The target is an acetyltransferase, N-acetylglutamate synthase, from Beggiatoa.

Target sequence: MAFISVAEPDDLSRIQRLLIDCHLPFEDLTPAHLQRFWVVKQGLTCIASIGLEEWGDIGLLRSLAVRFPHRNNDLASELVDMAELYAKDQKLKALYLLTTTAVAFFSKRHYQLITRENFPEVLKQTAEFHSLCPATAVCMWKPL

Starting minibinder sequence: MVYVAPSEEGGKSWLLIKRKPNQEEAEEIKAFVREYFERRGDPEIAEKYAAAVEEAAENKEPLRVRN

Predicted starting complex, target first:
Amino acid sequence: MAFISVAEPDDLSRIQRLLIDCHLPFEDLTPAHLQRFWVVKQGLTCIASIGLEEWGDIGLLRSLAVRFPHRNNDLASELVDMAELYAKDQKLKALYLLTTTAVAFFSKRHYQLITRENFPEVLKQTAEFHSLCPATAVCMWKPL
Amino acid sequence: MVYVAPSEEGGKSWLLIKRKPNQEEAEEIKAFVREYFERRGDPEIAEKYAAAVEEAAENKEPLRVRN
């Protein structure tokens, strides 16, 4: 049985290792980000994660990662479900994300494409938008 | 799968069990919930949620609990 929990301060380096191993951006993570990070642990190892940045009444999903040996356990879907439930409880109106590799995954979950021009201006301040994701990253969103 | 989110702002915490637990699963969930919330200084929440897990296992219903 897998448990999703909020990241603890001691998890920062373990989450960074997970993101590195999954070829995802990790350099902007701070202890403050971890308050809206959810993880699945196996012993002292983080095997899956998702982050949420709250910006007014909208959110930016980030750092969705699952270690390769565990990708058959539906962990990515469960992590997105958790983030969406949290976002709805917090009365966020929509979730946004940038991705190069998971367009099909998020499309199946009813996320829609949006142009970089139409991406919310407040989210354009994020490191994800400015520099961490490549210019070829696809912008997606879902109303909640 | 079990979701646990500690209270961070406004004093709210969550417990969500998306599928009906059997008795063995309920014991595993209760142990996790107790350890998680007791470590965070919330033993009252730990026992509240452990009781809710046992009730869900008896009724065989999905569970969503908030403070």

All structures and binding effects described here are model predictions, and experiments might show something different.

## Step 1

The starting design, which is the first template, receives W to F at position 14 and R to E at position 39. Predicted binding is essentially unchanged. Binder W14, on the second strand, rests against target M82 and L85, whereas the smaller F14 makes no lasting contact. Reversing the charge at position 39 removes a salt bridge to target E8. A new backbone hydrogen bond between binder V2 and target A2 may offset these losses. Neither edit is kept.

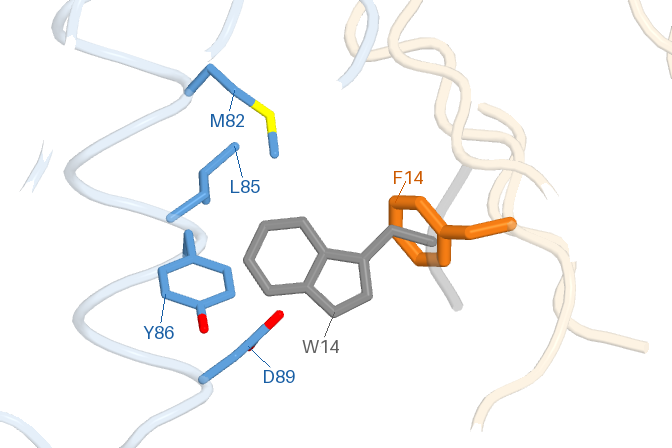
W to F at position 14, with the old side chain in gray, the new one in orange, and target M82, L85, Y86 and D89 in blue. Dashes in these pictures mark polar contacts in a single prediction; the description keeps to bonds found in a majority of the models.

## Step 2

With E to Q at position 8, E to L at position 28 and R to Y at position 64, the design comes out about level with the template in the prediction. Neutral Q8 gives up the salt bridge to target R36, position 28 exchanges target F3 for target M1, and position 64 loses its faint contact with target L85 and D89. The template stays as it is.

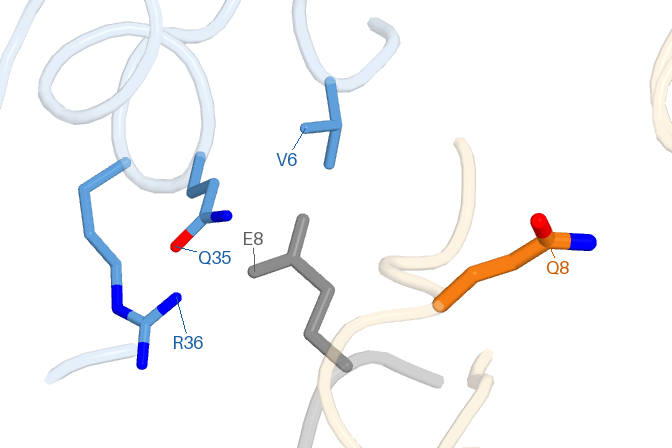
E to Q at position 8, beside target V6, Q35 and R36.

## Step 3

Pairing E to D at position 8 with R to H at position 66 has little effect on expected affinity. The shorter D8 still reaches target R36. Histidine, shorter than arginine and mostly uncharged, loses the salt bridge to target D89, which suggests that this bridge contributes little in the starting design. The edits are set aside.

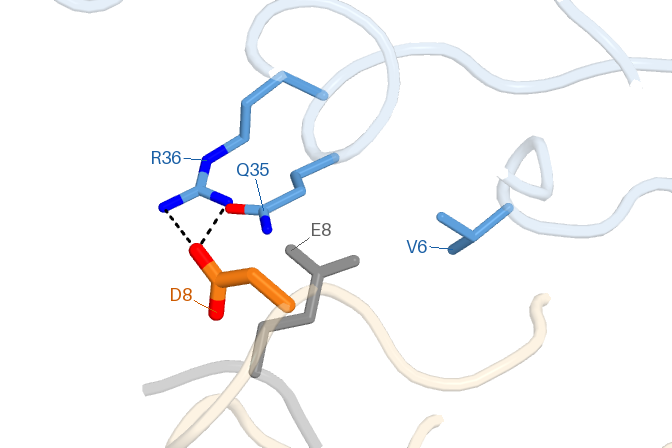
E to D at position 8, with target V6, Q35 and R36.

## Step 4

This step combines V to L at position 2, Y to F at position 3, P to V at position 6 and E to I at position 9. The design is predicted to bind far more tightly and becomes the template.

The binder shifts, and its N-terminal segment pairs more extensively with the target's first strand. Binder L2 and V4 gain backbone hydrogen bonds to target A2, while binder V6 forms one to target I4. Valine has the backbone NH that proline lacks, which plausibly helps extend the pairing.

Binder Y3 lies against target I4, M82 and L85 and hydrogen-bonds to E78, whereas F3 settles among target A2, D74, L75 and E78. Binder E9 has no stable partner, but I9 reaches a hydrophobic patch of target V6, W38 and Y86. The gain cannot be assigned to any one edit.

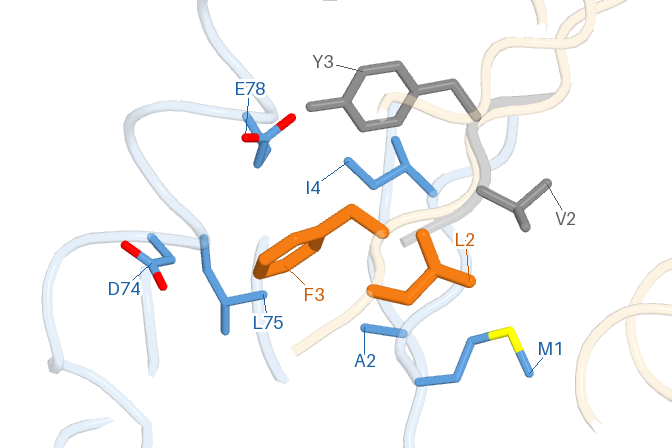
Y to F at position 3 and V to L at position 2, with the old binder overlaid on the new pose, near target M1, A2, I4, D74, L75 and E78.

## Step 5

After E to D at position 8, G to D at position 10 and N to S at position 22, predicted binding is improved. In a binder loop, D10 forms a salt bridge to target R36 that glycine cannot offer. Position 8 only grazes target V6 before and after, and position 22 remains unengaged, so the bridge is a likely but untested explanation. All three edits carry forward.

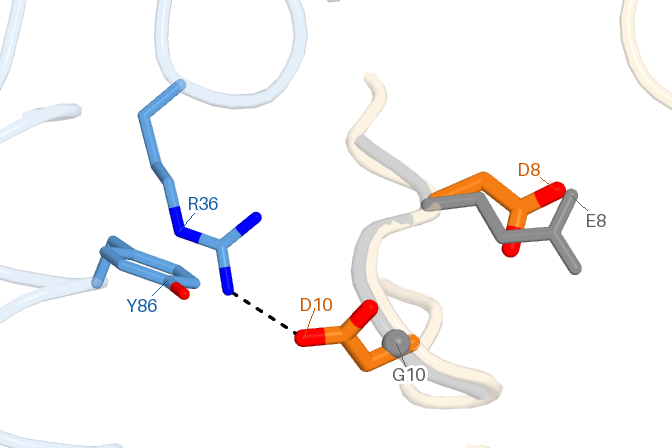
G to D at position 10 and E to D at position 8, with target R36 and Y86.

## Step 6

The edits F to W at position 3 and A to L at position 5 leave predicted binding about the same. Both larger side chains keep their previous partners and also reach target I4. Meanwhile, binder M1 loses contact with target M1, and binder V6 with target S5. The added bulk seems to bring no net benefit and is not retained.

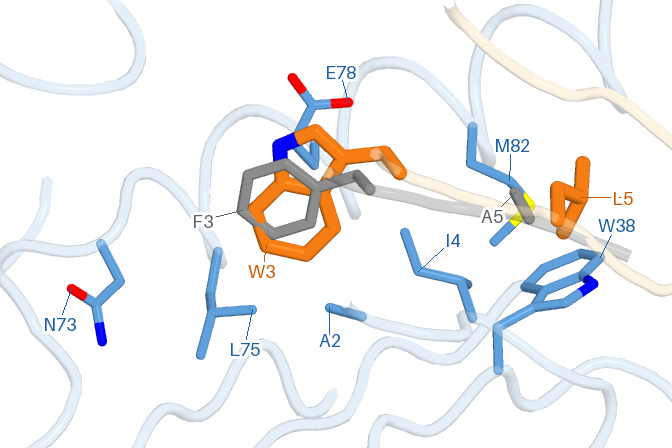
F to W at position 3 and A to L at position 5, among target A2, I4, W38, N73, L75, E78 and M82.

## Step 7

A single edit, V to W at position 4, puts the design far behind in the prediction. Tryptophan still touches target M1 and F3, but the backbone hydrogen bonds from this position to target A2 and I4 disappear, as does the bond between binder L2 and target A2. The large ring probably prevents close pairing of the strands. The template keeps V4.

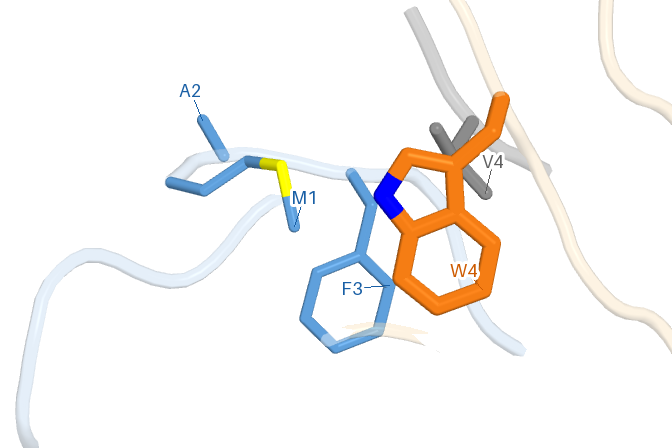
V to W at position 4, next to target M1, A2 and F3.

## Step 8

Changing S to I at position 7 is expected to reduce affinity. Binder S7 lightly brushes target V6, W38 and M82. Isoleucine sits more firmly against M82, but binder W14 loses that same partner and binder V6 loses target S5. A branched side chain may crowd its neighbours here, and serine stays.

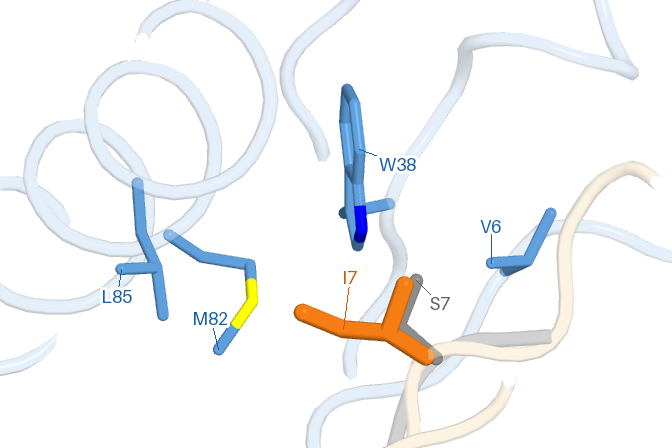
S to I at position 7, with target V6, W38, M82 and L85.

## Step 9

With W to L at position 14 and D to L at position 42, the design comes out ahead in the prediction. Binder W14 covers target M82, L85 and Y86, whereas L14 only skims M82 and L85. Position 42 has no persistent target contact in either form. The contacts do not explain the gain, and both edits enter the template.

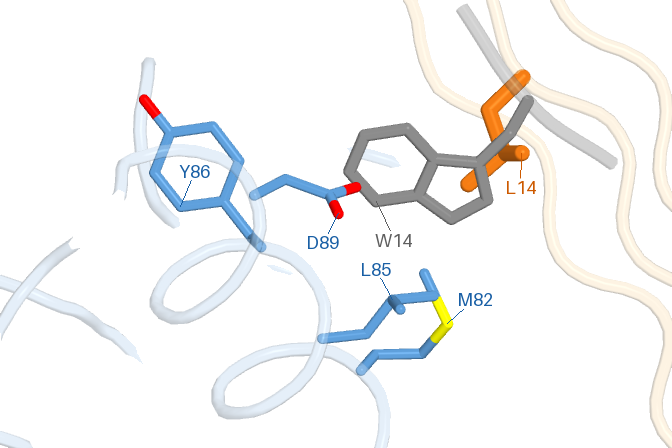
W to L at position 14, opposite target M82, L85, Y86 and D89.

## Step 10

The design carrying D to N at position 10 and F to N at position 32 is predicted to bind more weakly. N10 trades the salt bridge to target R36 for glancing contacts with target R36, Y86 and Q90. N32 still meets target F3, although a small polar amide is generally a poorer partner for an aromatic ring. Either edit could be responsible, and both are dropped.

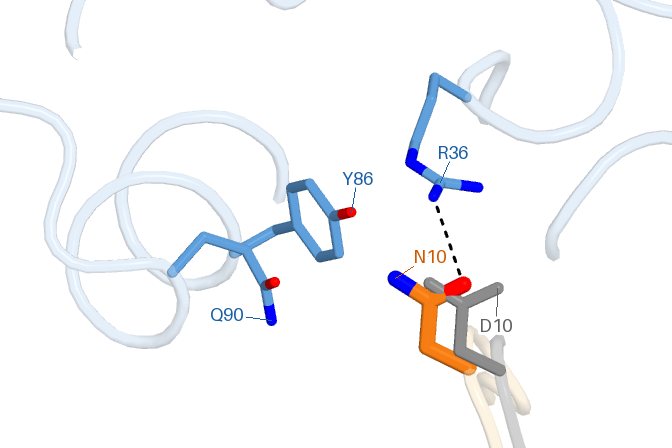
D to N at position 10, near target R36, Y86 and Q90.

## Step 11

The edits are V to A at position 4, I to K at position 9 and I to T at position 29. The modelled interface deteriorates sharply. K9 leaves the hydrophobic patch occupied by I9 and brings a positive charge close to target R36. Binder A4 and T29 both lose target M1, and A4 also loses the backbone hydrogen bond to target A2. Repulsion and thinner packing may both contribute. The template is retained.

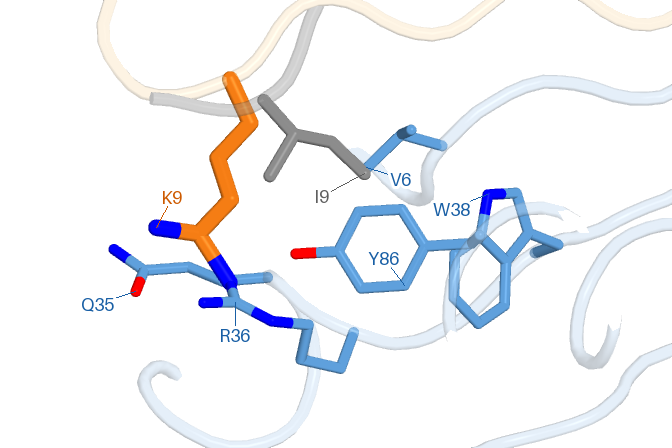
I to K at position 9, with target V6, Q35, R36, W38 and Y86.

## Step 12

On its own, R to E at position 64 is expected to enhance affinity. On the binder's third strand, R64 leans on target L85 and forms a salt bridge with target D89, while E64 has no stable contact. These losses do not account for the gain, which shows that a modelled salt bridge need not be a net benefit. E64 joins the template.

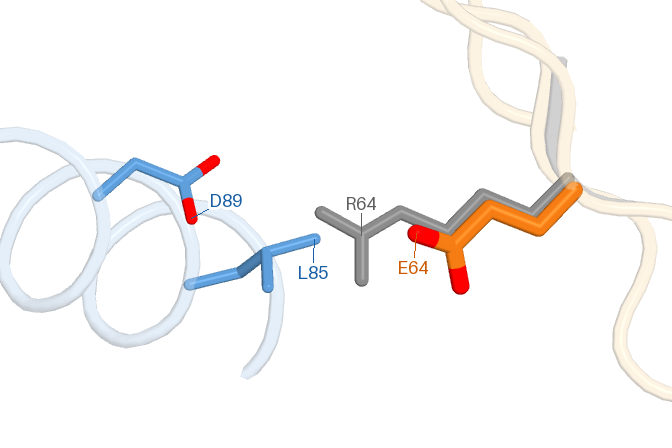
R to E at position 64, with target L85 and D89.

## Step 13

This step introduces F to Y at position 3, V to P at position 6, I to S at position 9 and E to Q at position 54. Predicted binding is greatly reduced. The binder moves, leaving Y3 against target I4 alone and S9 off the hydrophobic patch. P6 lacks the backbone hydrogen bond to target I4, and binder L2 and V4 lose theirs to target A2. Position 54 is unengaged throughout. Much of the interface gained in step 4 is undone, and no edit is kept.

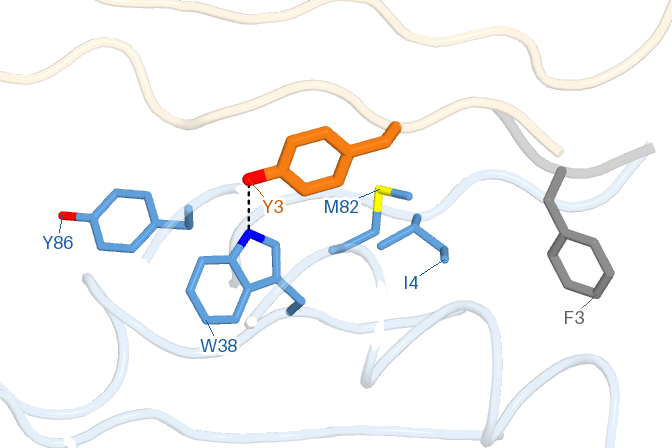
F to Y at position 3, with the old binder overlaid on the new pose, near target I4, W38, M82 and Y86.

## Step 14

Together, V to I at position 6, L to S at position 14, F to M at position 32 and R to K at position 66 come out far behind in the prediction. I6 keeps its backbone bond to target I4 but loses target S5, and S14 gives up the light contact with target M82 and L85. M32 still meets target F3, while K66 no longer forms a salt bridge with target D89. These modest losses may add up, but none clearly explains so large an effect. The template stands.

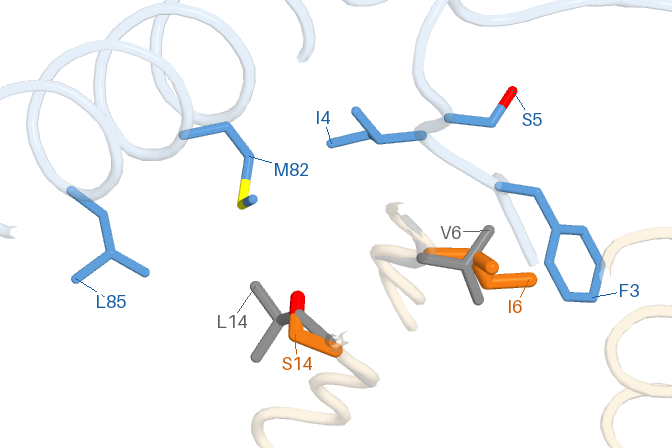
V to I at position 6 and L to S at position 14, with target F3, I4, S5, M82 and L85.

## Step 15

With M to L at position 1, I to K at position 29 and Y to F at position 36, the design is predicted to bind far more weakly. It cannot be placed reliably on the target, so its contacts are unknown. In the template, binder M1 touches target M1, I29 lies against target M1 and F3, and Y36 meets target S5. A lysine charge facing nonpolar residues is a plausible cause, though it is not tested alone. The edits are discarded.

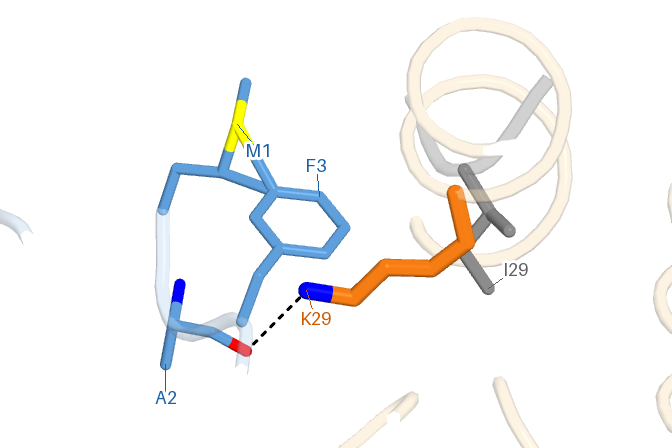
I to K at position 29, with target M1, A2 and F3.

## Step 16

Applying only F to Y at position 3 and V to P at position 6 is expected to reduce affinity greatly. Y3 stays near the site of binder F3, losing target D74 but gaining target I4 and a hydrogen bond to the backbone of target N73. P6 again lacks the backbone bond to target I4. This pair therefore suffices for a large loss without the other edits of step 13. Interrupted strand pairing is a likely reason, although the tyrosine may contribute. Neither edit is adopted.

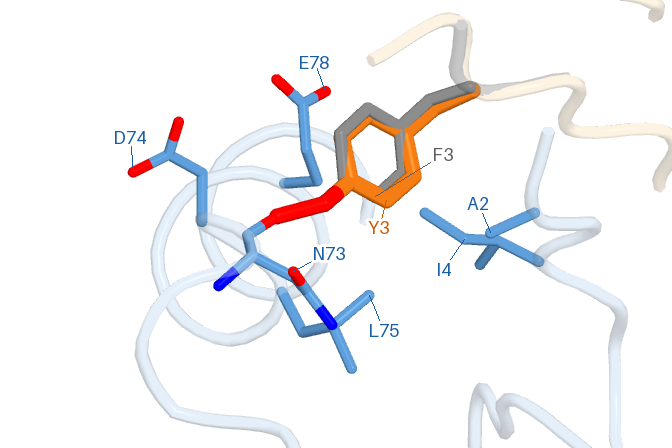
F to Y at position 3, among target A2, I4, N73, D74, L75 and E78.

## Final design and target preferences

The best design is the template from step 12, which has a confidently modelled interface and is predicted to bind far more tightly than the starting design. Its new residues are L2, F3, V6, D8, I9, D10, L14, S22, L42 and E64.

Final sequence: MLFVAVSDIDGKSLLLIKRKPSQEEAEEIKAFVREYFERRGLPEIAEKYAAAVEEAAENKEPLEVRN

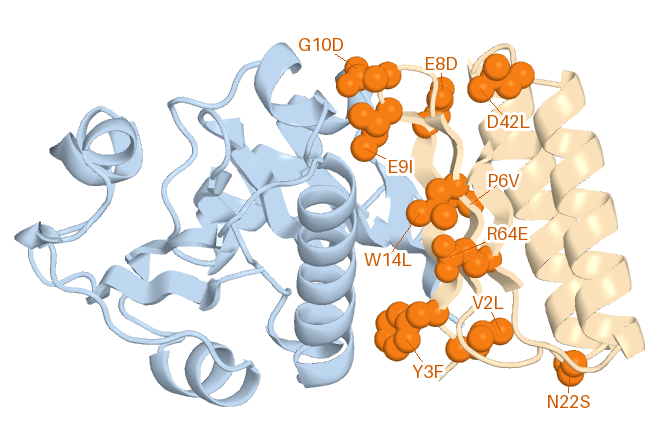
The final complex, with the target in pale blue, the binder in pale orange and side chains that differ from the start as orange spheres.

The predictions favor a binder that pairs with the target's N-terminal strand, through backbone hydrogen bonds from binder positions 2, 4 and 6 to target A2 and I4. Leucine at 2 and valines at 4 and 6 suit this arrangement. Alongside it, they favor phenylalanine at 3 near target L75, with tryptophan apparently tolerated, a small residue at 7, a hydrophobic residue at 9 against target V6, W38 and Y86, and an acid at 10 facing target R36.

From the binder's first helix, nonpolar I29 covers target M1 and F3, with F32 also against the latter. Salt bridges join binder K18 to target E78 and D81, binder R39 and R40 to target E8, and binder R66 to target D89, though none is tested alone. At position 64, glutamate is preferred to arginine despite the lost bridge.

The predictions disfavor tryptophan at 4 and isoleucine at 7. On the less direct evidence of combined edits, they also argue against proline at 6 with tyrosine at 3, and against polar or positively charged replacements at 9 and 29.